Reading mutations in a minibinder against a STAS/SEC14 domain-containing protein

Target, a STAS/SEC14 domain-containing protein from Cyanophyceae, or possibly one domain of it: MSPLVESRQRAILLIEQLSQEKLPAVIQLLELLAEPVQKSSTSDEENRLLAIIQRRLPEEQQLRLNDLRHRCEWSQLTESEHAELIKFEDRVEELRVNRLASLIELAKLKDVDLMTLNQEISSSKESSRAA

Starting binder, 70 residues: SSEFERIDKIRKVRFVFRIFREMSDDEILEIISKLQKKGYSSDEAKEMVLAFVLGDPEKLYQFGDAIAKL

Backbone model:
């Protein structure tokens, strides 16, 4: 018959027969052997992408930005403050690009629909308060 | 003449640029999702994000015809 299929089934049965005392050591060995190149890199990459997606301006900087934007509408900015506002807007654009690109990559990594993923992350129950 | 082709390119860039400058992140992602279903890669989708958010005229022109066919 198929020796590969029988060997795999036998390995499963042997693992089920191991004592709980020995099981952790065997699992650690199997994890080492089963991942010659595959580490837990998928979970680490997911966490990295989630961190980027959740990234926000620090609260103090957001308040400063809001003040600059408001006073800009009333033409109340100095030349220095106008330059500061432009730098803030450049940073906001970078955050927006990184967030959207990371959402696309995360959807690919998890093999899920991009719009469904975006909805889940944007849920009012979790998104902005958890970070 | 090449002058007509250049003017036509500029018109297409302005059309696509105007659409994307007014769109929310959700609307941008919806367009990208549709393009990926037609076979555009994730790398191409990330280039579109750069074009949409930063307003790169060369890249907006590159994607304008594909978007118009959606």
């Amino acid at each position: 018959m198929s020796p590969l299929v029988e060997s795999r089934q036998r390995a499963i049965l042997l693992i089920e027969q191991l004592s709980q005392e020995k099981l952790p050591a065997v699992i650690q060995l199997l994890e080492l052997l089963a991942e010659p190149v595959q580490k837990s890199s998928t979970s680490d990459e997911e966490n990295r992408l989630l961190a980027i997606i959740q990234r926000r301006l620090p609260e103090e900087q957001q308040l400063r930005l809001n003040d600059l934007r408001h006073r800009c509408e009333w033409s109340q900015l100095t030349e220095s403050e106008h330059a500061e506002l432009i730098k803030f807007e450049d940073r906001v654009e970078e955050l927006r690009v990184n967030r959207l690109a990371s959402l696309i990559e995360l959807a690919k990594l998890k093999d899920v629909d991009l719009m469904t993923l975006n909805q889940e992350i944007s849920s009012s129950k979790e998104s902005s308060r958890a970070a | 003449s090449s002058e007509f082709e250049r003017i036509d390119k500029i018109r297409k860039v302005r059309f696509v640029f105007r659409i994307f400058r007014e769109m929310s992140d959700d609307e941008i992602l919806e367009i990208i999702s549709k393009l990926q279903k037609k076979g555009y890669s994730s790398d191409e989708a990330k280039e579109m994000v750069l074009a949409f958010v930063l307003g790169d005229p060369e890249k907006l022109y590159q994607f304008g015809d594909a978007i118009a066919k959606l």

The site is a largely helical surface running from target E93 to N118. Nonpolar V97, L100, A101, I104, L114 and M115 lie among charged E93, R96, R99, E105 and K108, and the starting binder meets them mainly through its helices 2 and 3. Every structure here is modelled, and every binding verdict is a prediction from such models, not a measurement. Each variant is made from, and compared with, the best design so far, called the reference.

1. Problem: Could I31L+Q36E+S42E give the binder a tighter hold on the target? Solution: No, the predicted hold is far looser. Binder I31 has no lasting target contact, while Q36 grazes target I104 and L114, and S42 grazes I104, E105 and K108. The variant cannot be placed reliably. New negative charges may sit poorly beside nonpolar residues and E105, but no single mutation can be blamed.

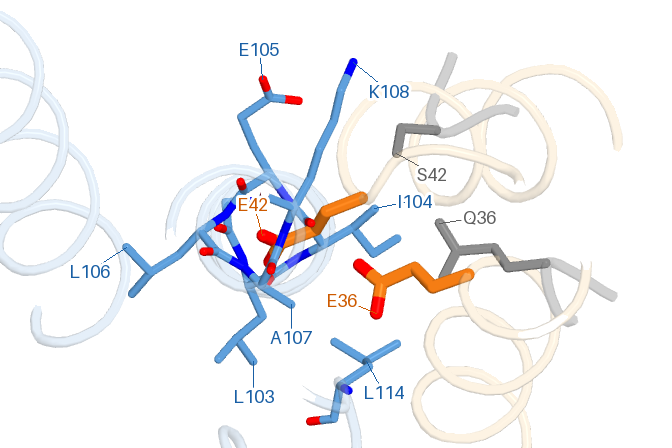
S42E and Q36E overlaid on the reference pose near target I104, E105, K108 and L114, with old side chains gray, new ones orange and target residues blue. Throughout, dashed lines are the polar contacts of just the one model drawn; the text goes by what most predictions agree on, which may be fewer bonds.

2. Problem: What verdict would you give D25E+L29F? Solution: Unfavourable; predicted binding falls steeply. On binder helix 2, D25 forms salt bridges with target R96 and R99, and L29 nestles against target L100, L114 and N118. No dependable pose emerges afterwards. A rigid ring may not fit the leucine's space, though the longer acid's part cannot be separated here.

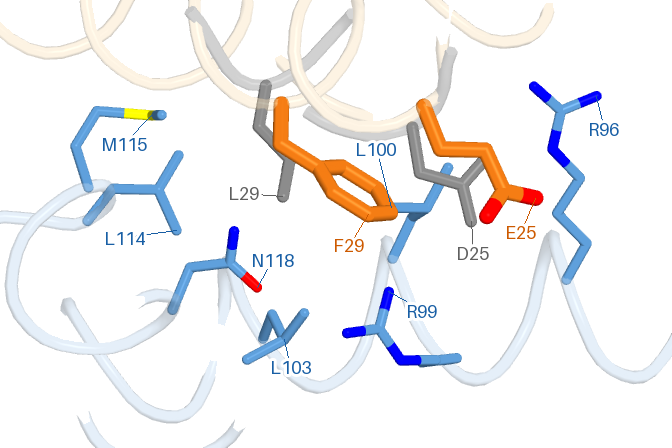
L29F and D25E overlaid on the reference pose, with target R96, R99, L100, L114 and N118.

3. Problem: Which direction does affinity move with D25L+K46V? Solution: Sharply downward, in the prediction. Binder D25 pairs with the target arginines, while K46, on helix 3, pairs with target E105 and lies along A101 and I104. Nonpolar replacements cannot make salt bridges, which plausibly explains why the variant finds no convincing placement.

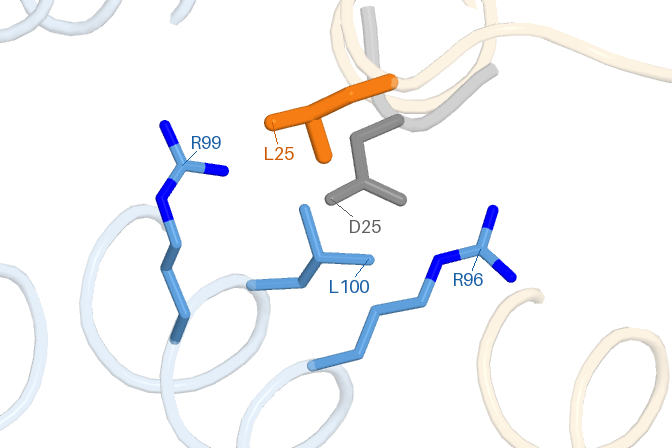
D25L overlaid on the reference pose beside target R96, R99 and L100.

4. Problem: Does Q36E+V53A reduce binding? Solution: Yes, it reduces predicted binding. Binder V53, on helix 3, rests against target E93, R96 and V97, and alanine would cover less of that surface. Q36E also brings charge near target I104 and L114. With the new pose uncertain, either could be responsible.

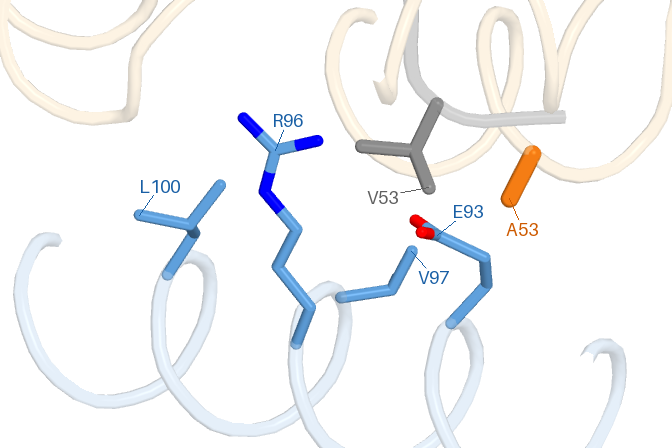
V53A with target E93, R96, V97 and L100.

5. Problem: What is the effect of S24A+V49F on binding? Solution: Negative, by a wide predicted margin. Binder loop residue S24 only brushes target R96, whereas V49 presses on target V97 and L100 from helix 3. Crowding by phenylalanine is a reasonable inference, although there is no trustworthy pose to confirm it.

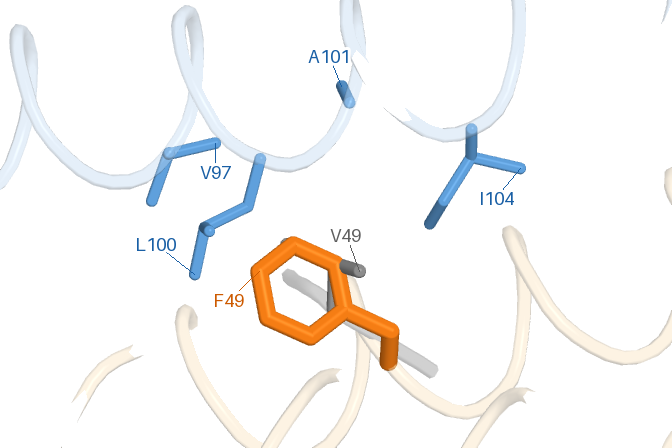
V49F with target V97, L100, A101 and I104.

6. Problem: If your budget covers only variants that improve binding, does I7L+L54W qualify? Solution: It qualifies; predicted binding goes up. Binder position 7, on helix 1, has no stable contact before or after, and W54 gives up the leucine's contact with target V97, so neither directly explains the gain. Elsewhere, binder F20 gains a backbone hydrogen bond to target R96, and S42 and D43 engage target K108, while the salt bridge from K37 to target D113 disappears. This variant becomes the reference.

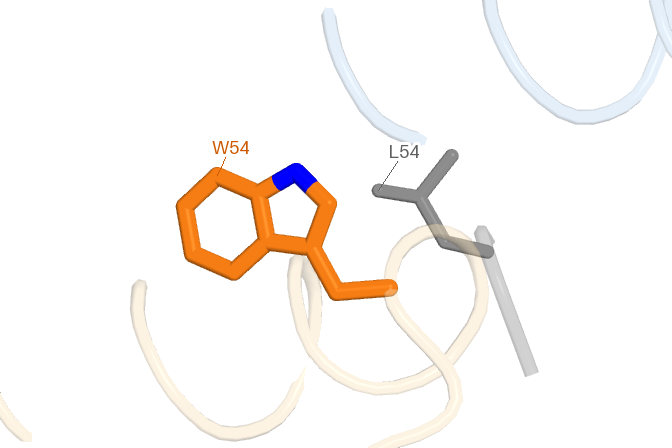
L54W, with the old binder overlaid on the new pose and no target residue near enough to draw.

7. Problem: Could F52Y+W54L+P57E tighten the hold? Solution: Yes, the modelled hold is tighter. Binder F52 only skims target E93 and V97; tyrosine settles against them and hydrogen-bonds to E93, presumably through its added hydroxyl. The restored L54 meets target L14, while position 57 on helix 4 stays out of contact. Tyrosine offers an appealing explanation, but the mutations are tested together, and all enter the new reference.

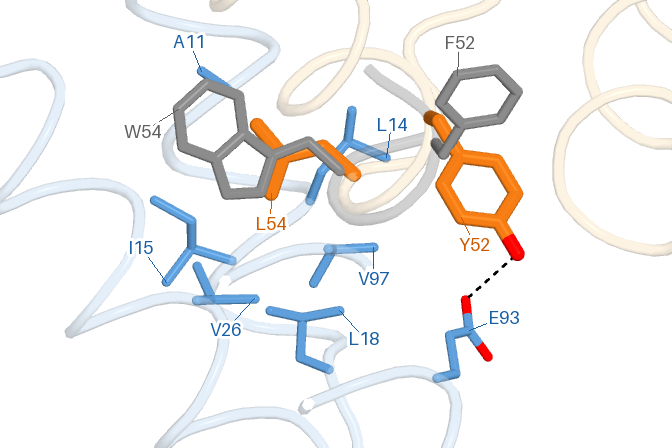
F52Y and W54L, with the old binder overlaid on the new pose, near target L14, E93 and V97.

8. Problem: What is your verdict on F20I+L29Q+L50W? Solution: Unfavourable; computed binding drops a long way. In the reference, binder F20 touches target R96 and L100, binder L29 sits among target L100, L103, L114 and N118, and binder L50 meets the target's own L29 and L33. The variant has no reliable pose. Burying a polar glutamine and accommodating a bulky tryptophan could both be costly.

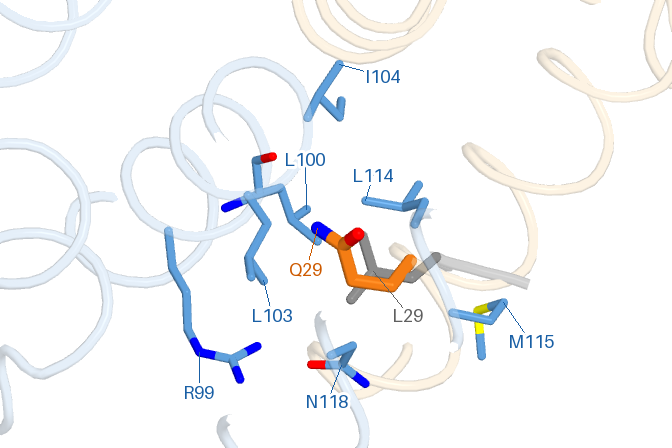
L29Q overlaid on the reference pose among target L100, L103, L114 and N118.

9. Problem: Which way does affinity move with L50V+G55T? Solution: Nowhere much; predicted affinity stays put. The smaller V50 keeps contact with target L29 but loses target L33, and T55, in a binder loop, grazes target L14 where glycine had no partner. These contacts seem to matter little, and the reference is unchanged.

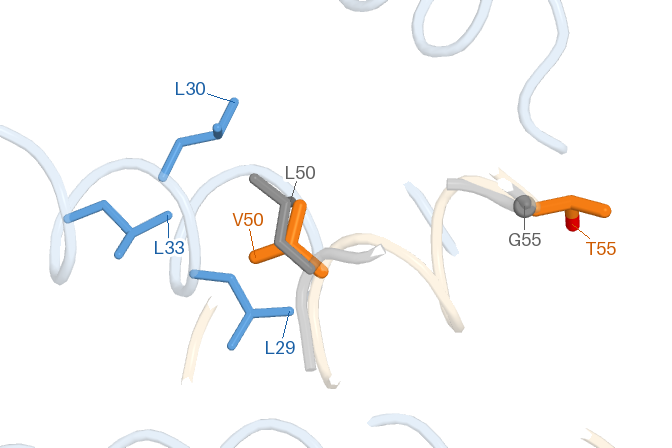
L50V and G55T with target L29, L30 and L33.

10. Problem: Does L29Q+L50W reduce binding? Solution: Yes, predicted binding is greatly reduced. The same nonpolar contacts of binder L29 and L50 are at stake as in variant 8, and again no clear pose results. F20I is therefore unnecessary for the loss, although polarity at 29 and bulk at 50 remain entangled as possible causes.

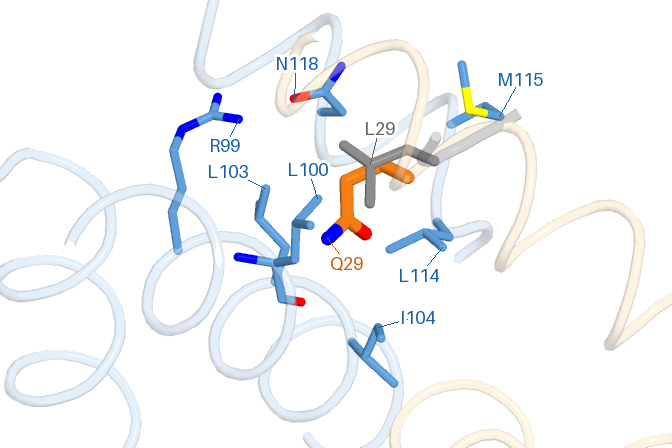
L29Q overlaid on the reference pose, with target L100, L103, L114 and M115.

11. Problem: What is the effect of S42D+Y52F? Solution: Negative, and the predicted loss is large. Binder D42 turns serine's contact with target K108 into a salt bridge, but neighbouring D43 loses its own bridge to that lysine. F52 gives up tyrosine's hydrogen bond to target E93 and its contact with V97, and the binder shifts. The new charge pair may simply replace an old one while the hydroxyl goes missing, though neither mutation is isolated.

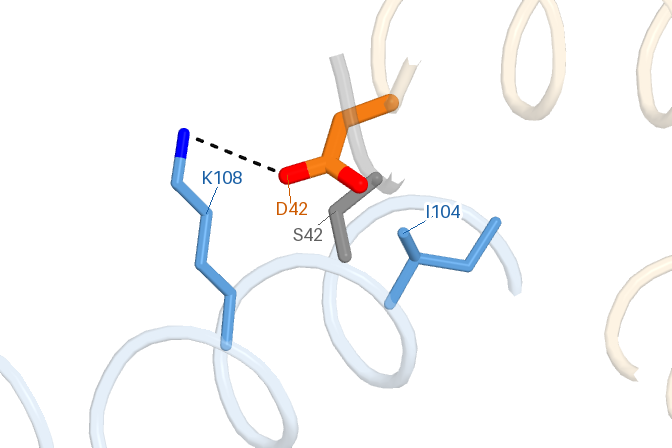
S42D with target I104 and K108.

12. Problem: You can afford only variants that improve binding; does I28Q+E58K qualify? Solution: It doesn't; modelled binding is far weaker. On binder helix 2, Q28 still touches target L100, but puts a polar group where isoleucine offered hydrocarbon. On helix 4, E58 contacts target R10, whereas K58 does not, perhaps because like charges repel. Either could account for the decline.

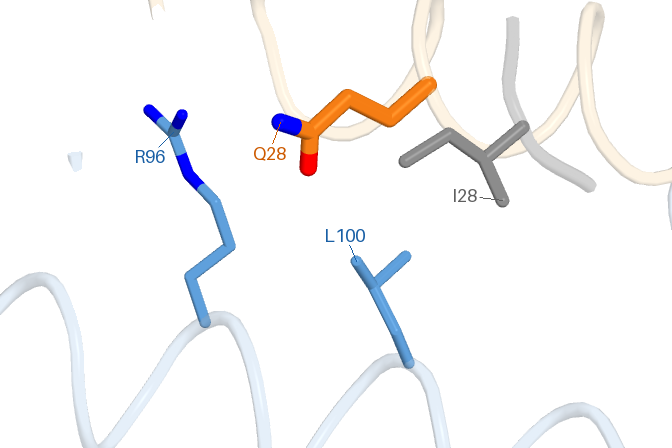
I28Q with target R96 and L100.

13. Problem: Could I28V+M48W give a tighter hold? Solution: Yes, a tighter hold is predicted. Binder I28 rests on target L100, while the shorter V28 only brushes it and R96. Position 48, on helix 3, has no persistent contact either way, and binder L50 loses target L33. The contacts do not explain this improvement. Both mutations pass into the reference.

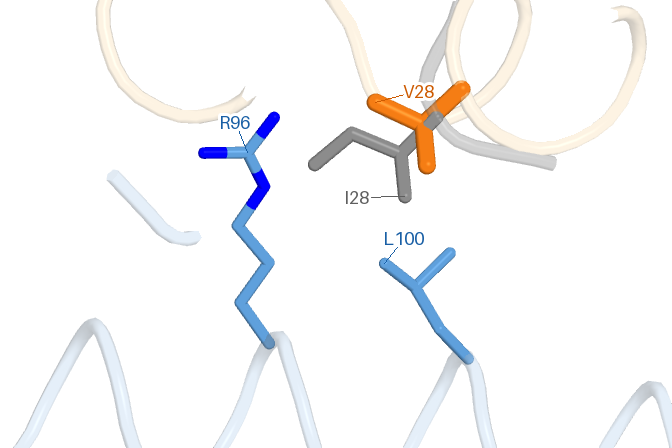
I28V with target R96 and L100.

14. Problem: How would you judge L29H+D43Y? Solution: Unfavourable; expected binding goes far down. Binder L29 lies against target L100, L114, M115 and N118, a mostly oily patch that probably suits histidine poorly. D43Y removes an acid near target E105, but also the charge that pairs with K108. The variant cannot be positioned with confidence, so its contacts are unknown.

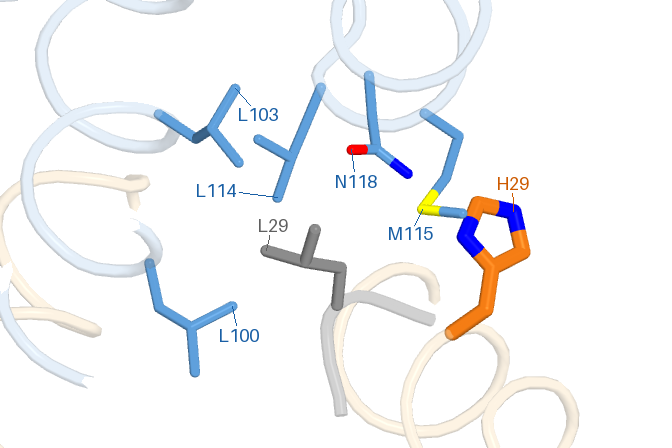
L29H overlaid on the reference pose among target L100, L114, M115 and N118.

15. Problem: In which direction does D25W+V49M move affinity? Solution: Downward, as computed. Binder W25 lies against target R99 and L100 and hydrogen-bonds to N118, but forfeits aspartate's salt bridges. M49 keeps target L100 and trades V97 for A101 and I104. Meanwhile binder D26, L29 and E30 lose target N118, L100 and M115, respectively. The larger side chains may unseat helix 2, despite new contacts from binder F20 and R21.

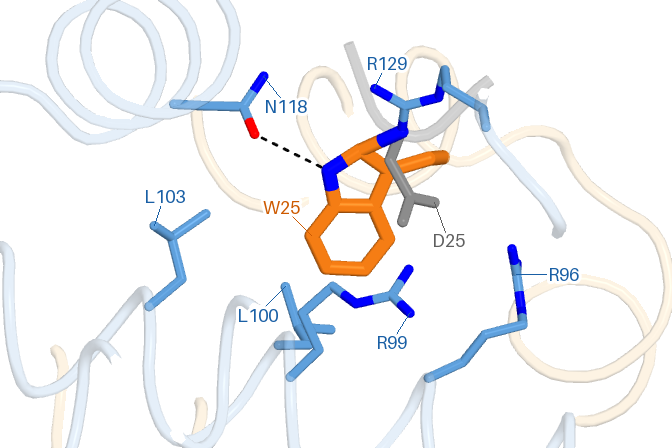
D25W with target R96, R99, L100 and N118.

16. Problem: Does D25E+L50I+Y52R reduce binding? Solution: No, predicted binding holds about level. Binder E25 keeps the salt bridge to target R99 but loses R96, and I50 touches target A101 as leucine did. R52 retains target V97 and adds a salt bridge to E93. Gains may offset losses, and the reference stays. Tolerance of D25E here points toward L29F as the trouble in variant 2, although the backgrounds differ.

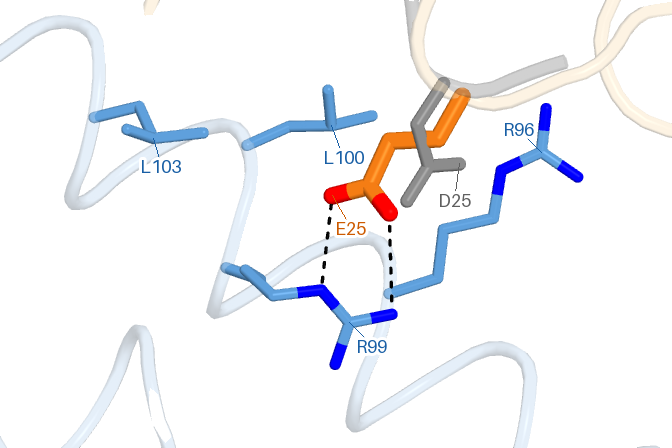
D25E with target R96, R99, L100 and L103.

17. Problem: Which word describes the effect of D43G+L54A? Solution: Neutral; modelled binding is about the same. Glycine removes binder D43's salt bridge with target K108, but also its like-charge approach to E105, so the effects may cancel. Binder L54 has no regular target contact in this reference, and neither does alanine. Neither mutation is kept.

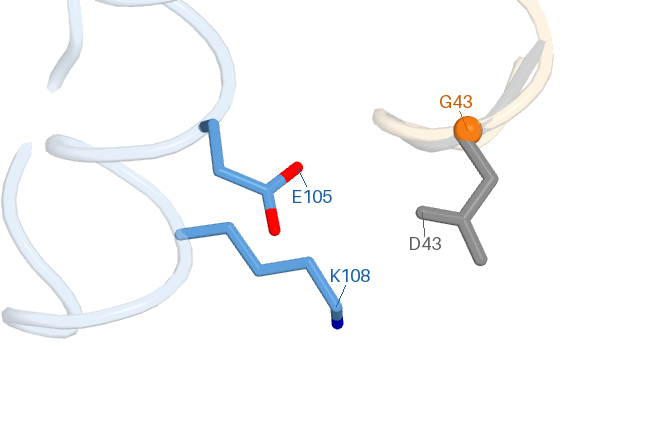
D43G with target E105 and K108.

18. Problem: On a budget reserved for improved binding, does F20Q+D26S qualify? Solution: It doesn't; predicted binding falls heavily. Binder F20's backbone hydrogen bond to target R96 gives way to glancing contacts, and S26 loses aspartate's hydrogen bond to target N118. The binder moves, and its S42 and D43 leave target K108. The lost bonds may help set the orientation, though their separate contributions are unknown.

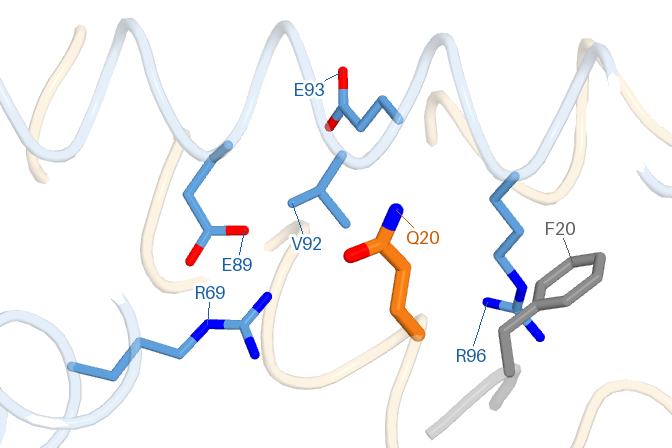
F20Q, with the old binder overlaid on the new pose, near target R69, E89, V92, E93 and R96.

The best design overall is variant 13, predicted to bind far better than the start, with a confidently modelled interface. It carries I7L+I28V+M48W+F52Y+P57E, with position 54 back at leucine.

Final binder: SSEFERLDKIRKVRFVFRIFREMSDDEVLEIISKLQKKGYSSDEAKEWVLAYVLGDEEKLYQFGDAIAKL

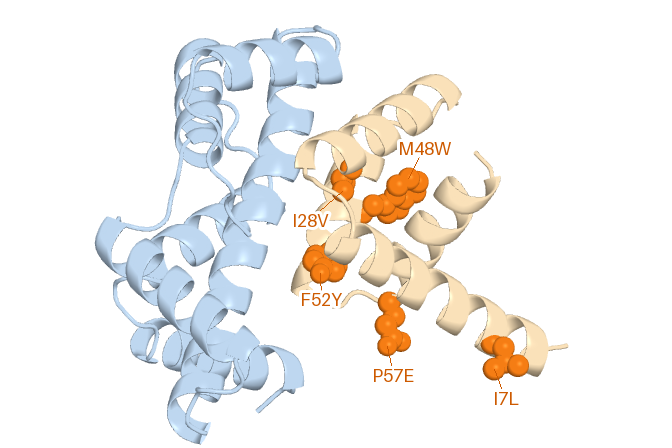
The final complex, with the target pale blue, the binder pale orange and side chains that differ from the start as orange spheres.

The predictions favour a closely fitted nonpolar centre: leucine at binder position 29 against target L100, L114 and M115, and valines at 49 and 53 over target V97. Around it they favour an acid at binder 25 facing target R96 and R99, D26 for target N118, K46 for target E105, and F20 with its backbone bond to target R96. At binder 52, tyrosine or arginine can cover target V97 while offering a polar tip near E93, although the tyrosine hydrogen bond is absent from the final model.

Binder positions 43 and 54 appear tolerant, and 50 accepts leucine, valine or isoleucine. Because the mutations come in groups, the warnings are inferences: the predictions favour avoiding aromatic or polar residues at 29, extra bulk at 49 and 50, acids at 36 and 42, and nonpolar replacements for the charges at 25 and 46.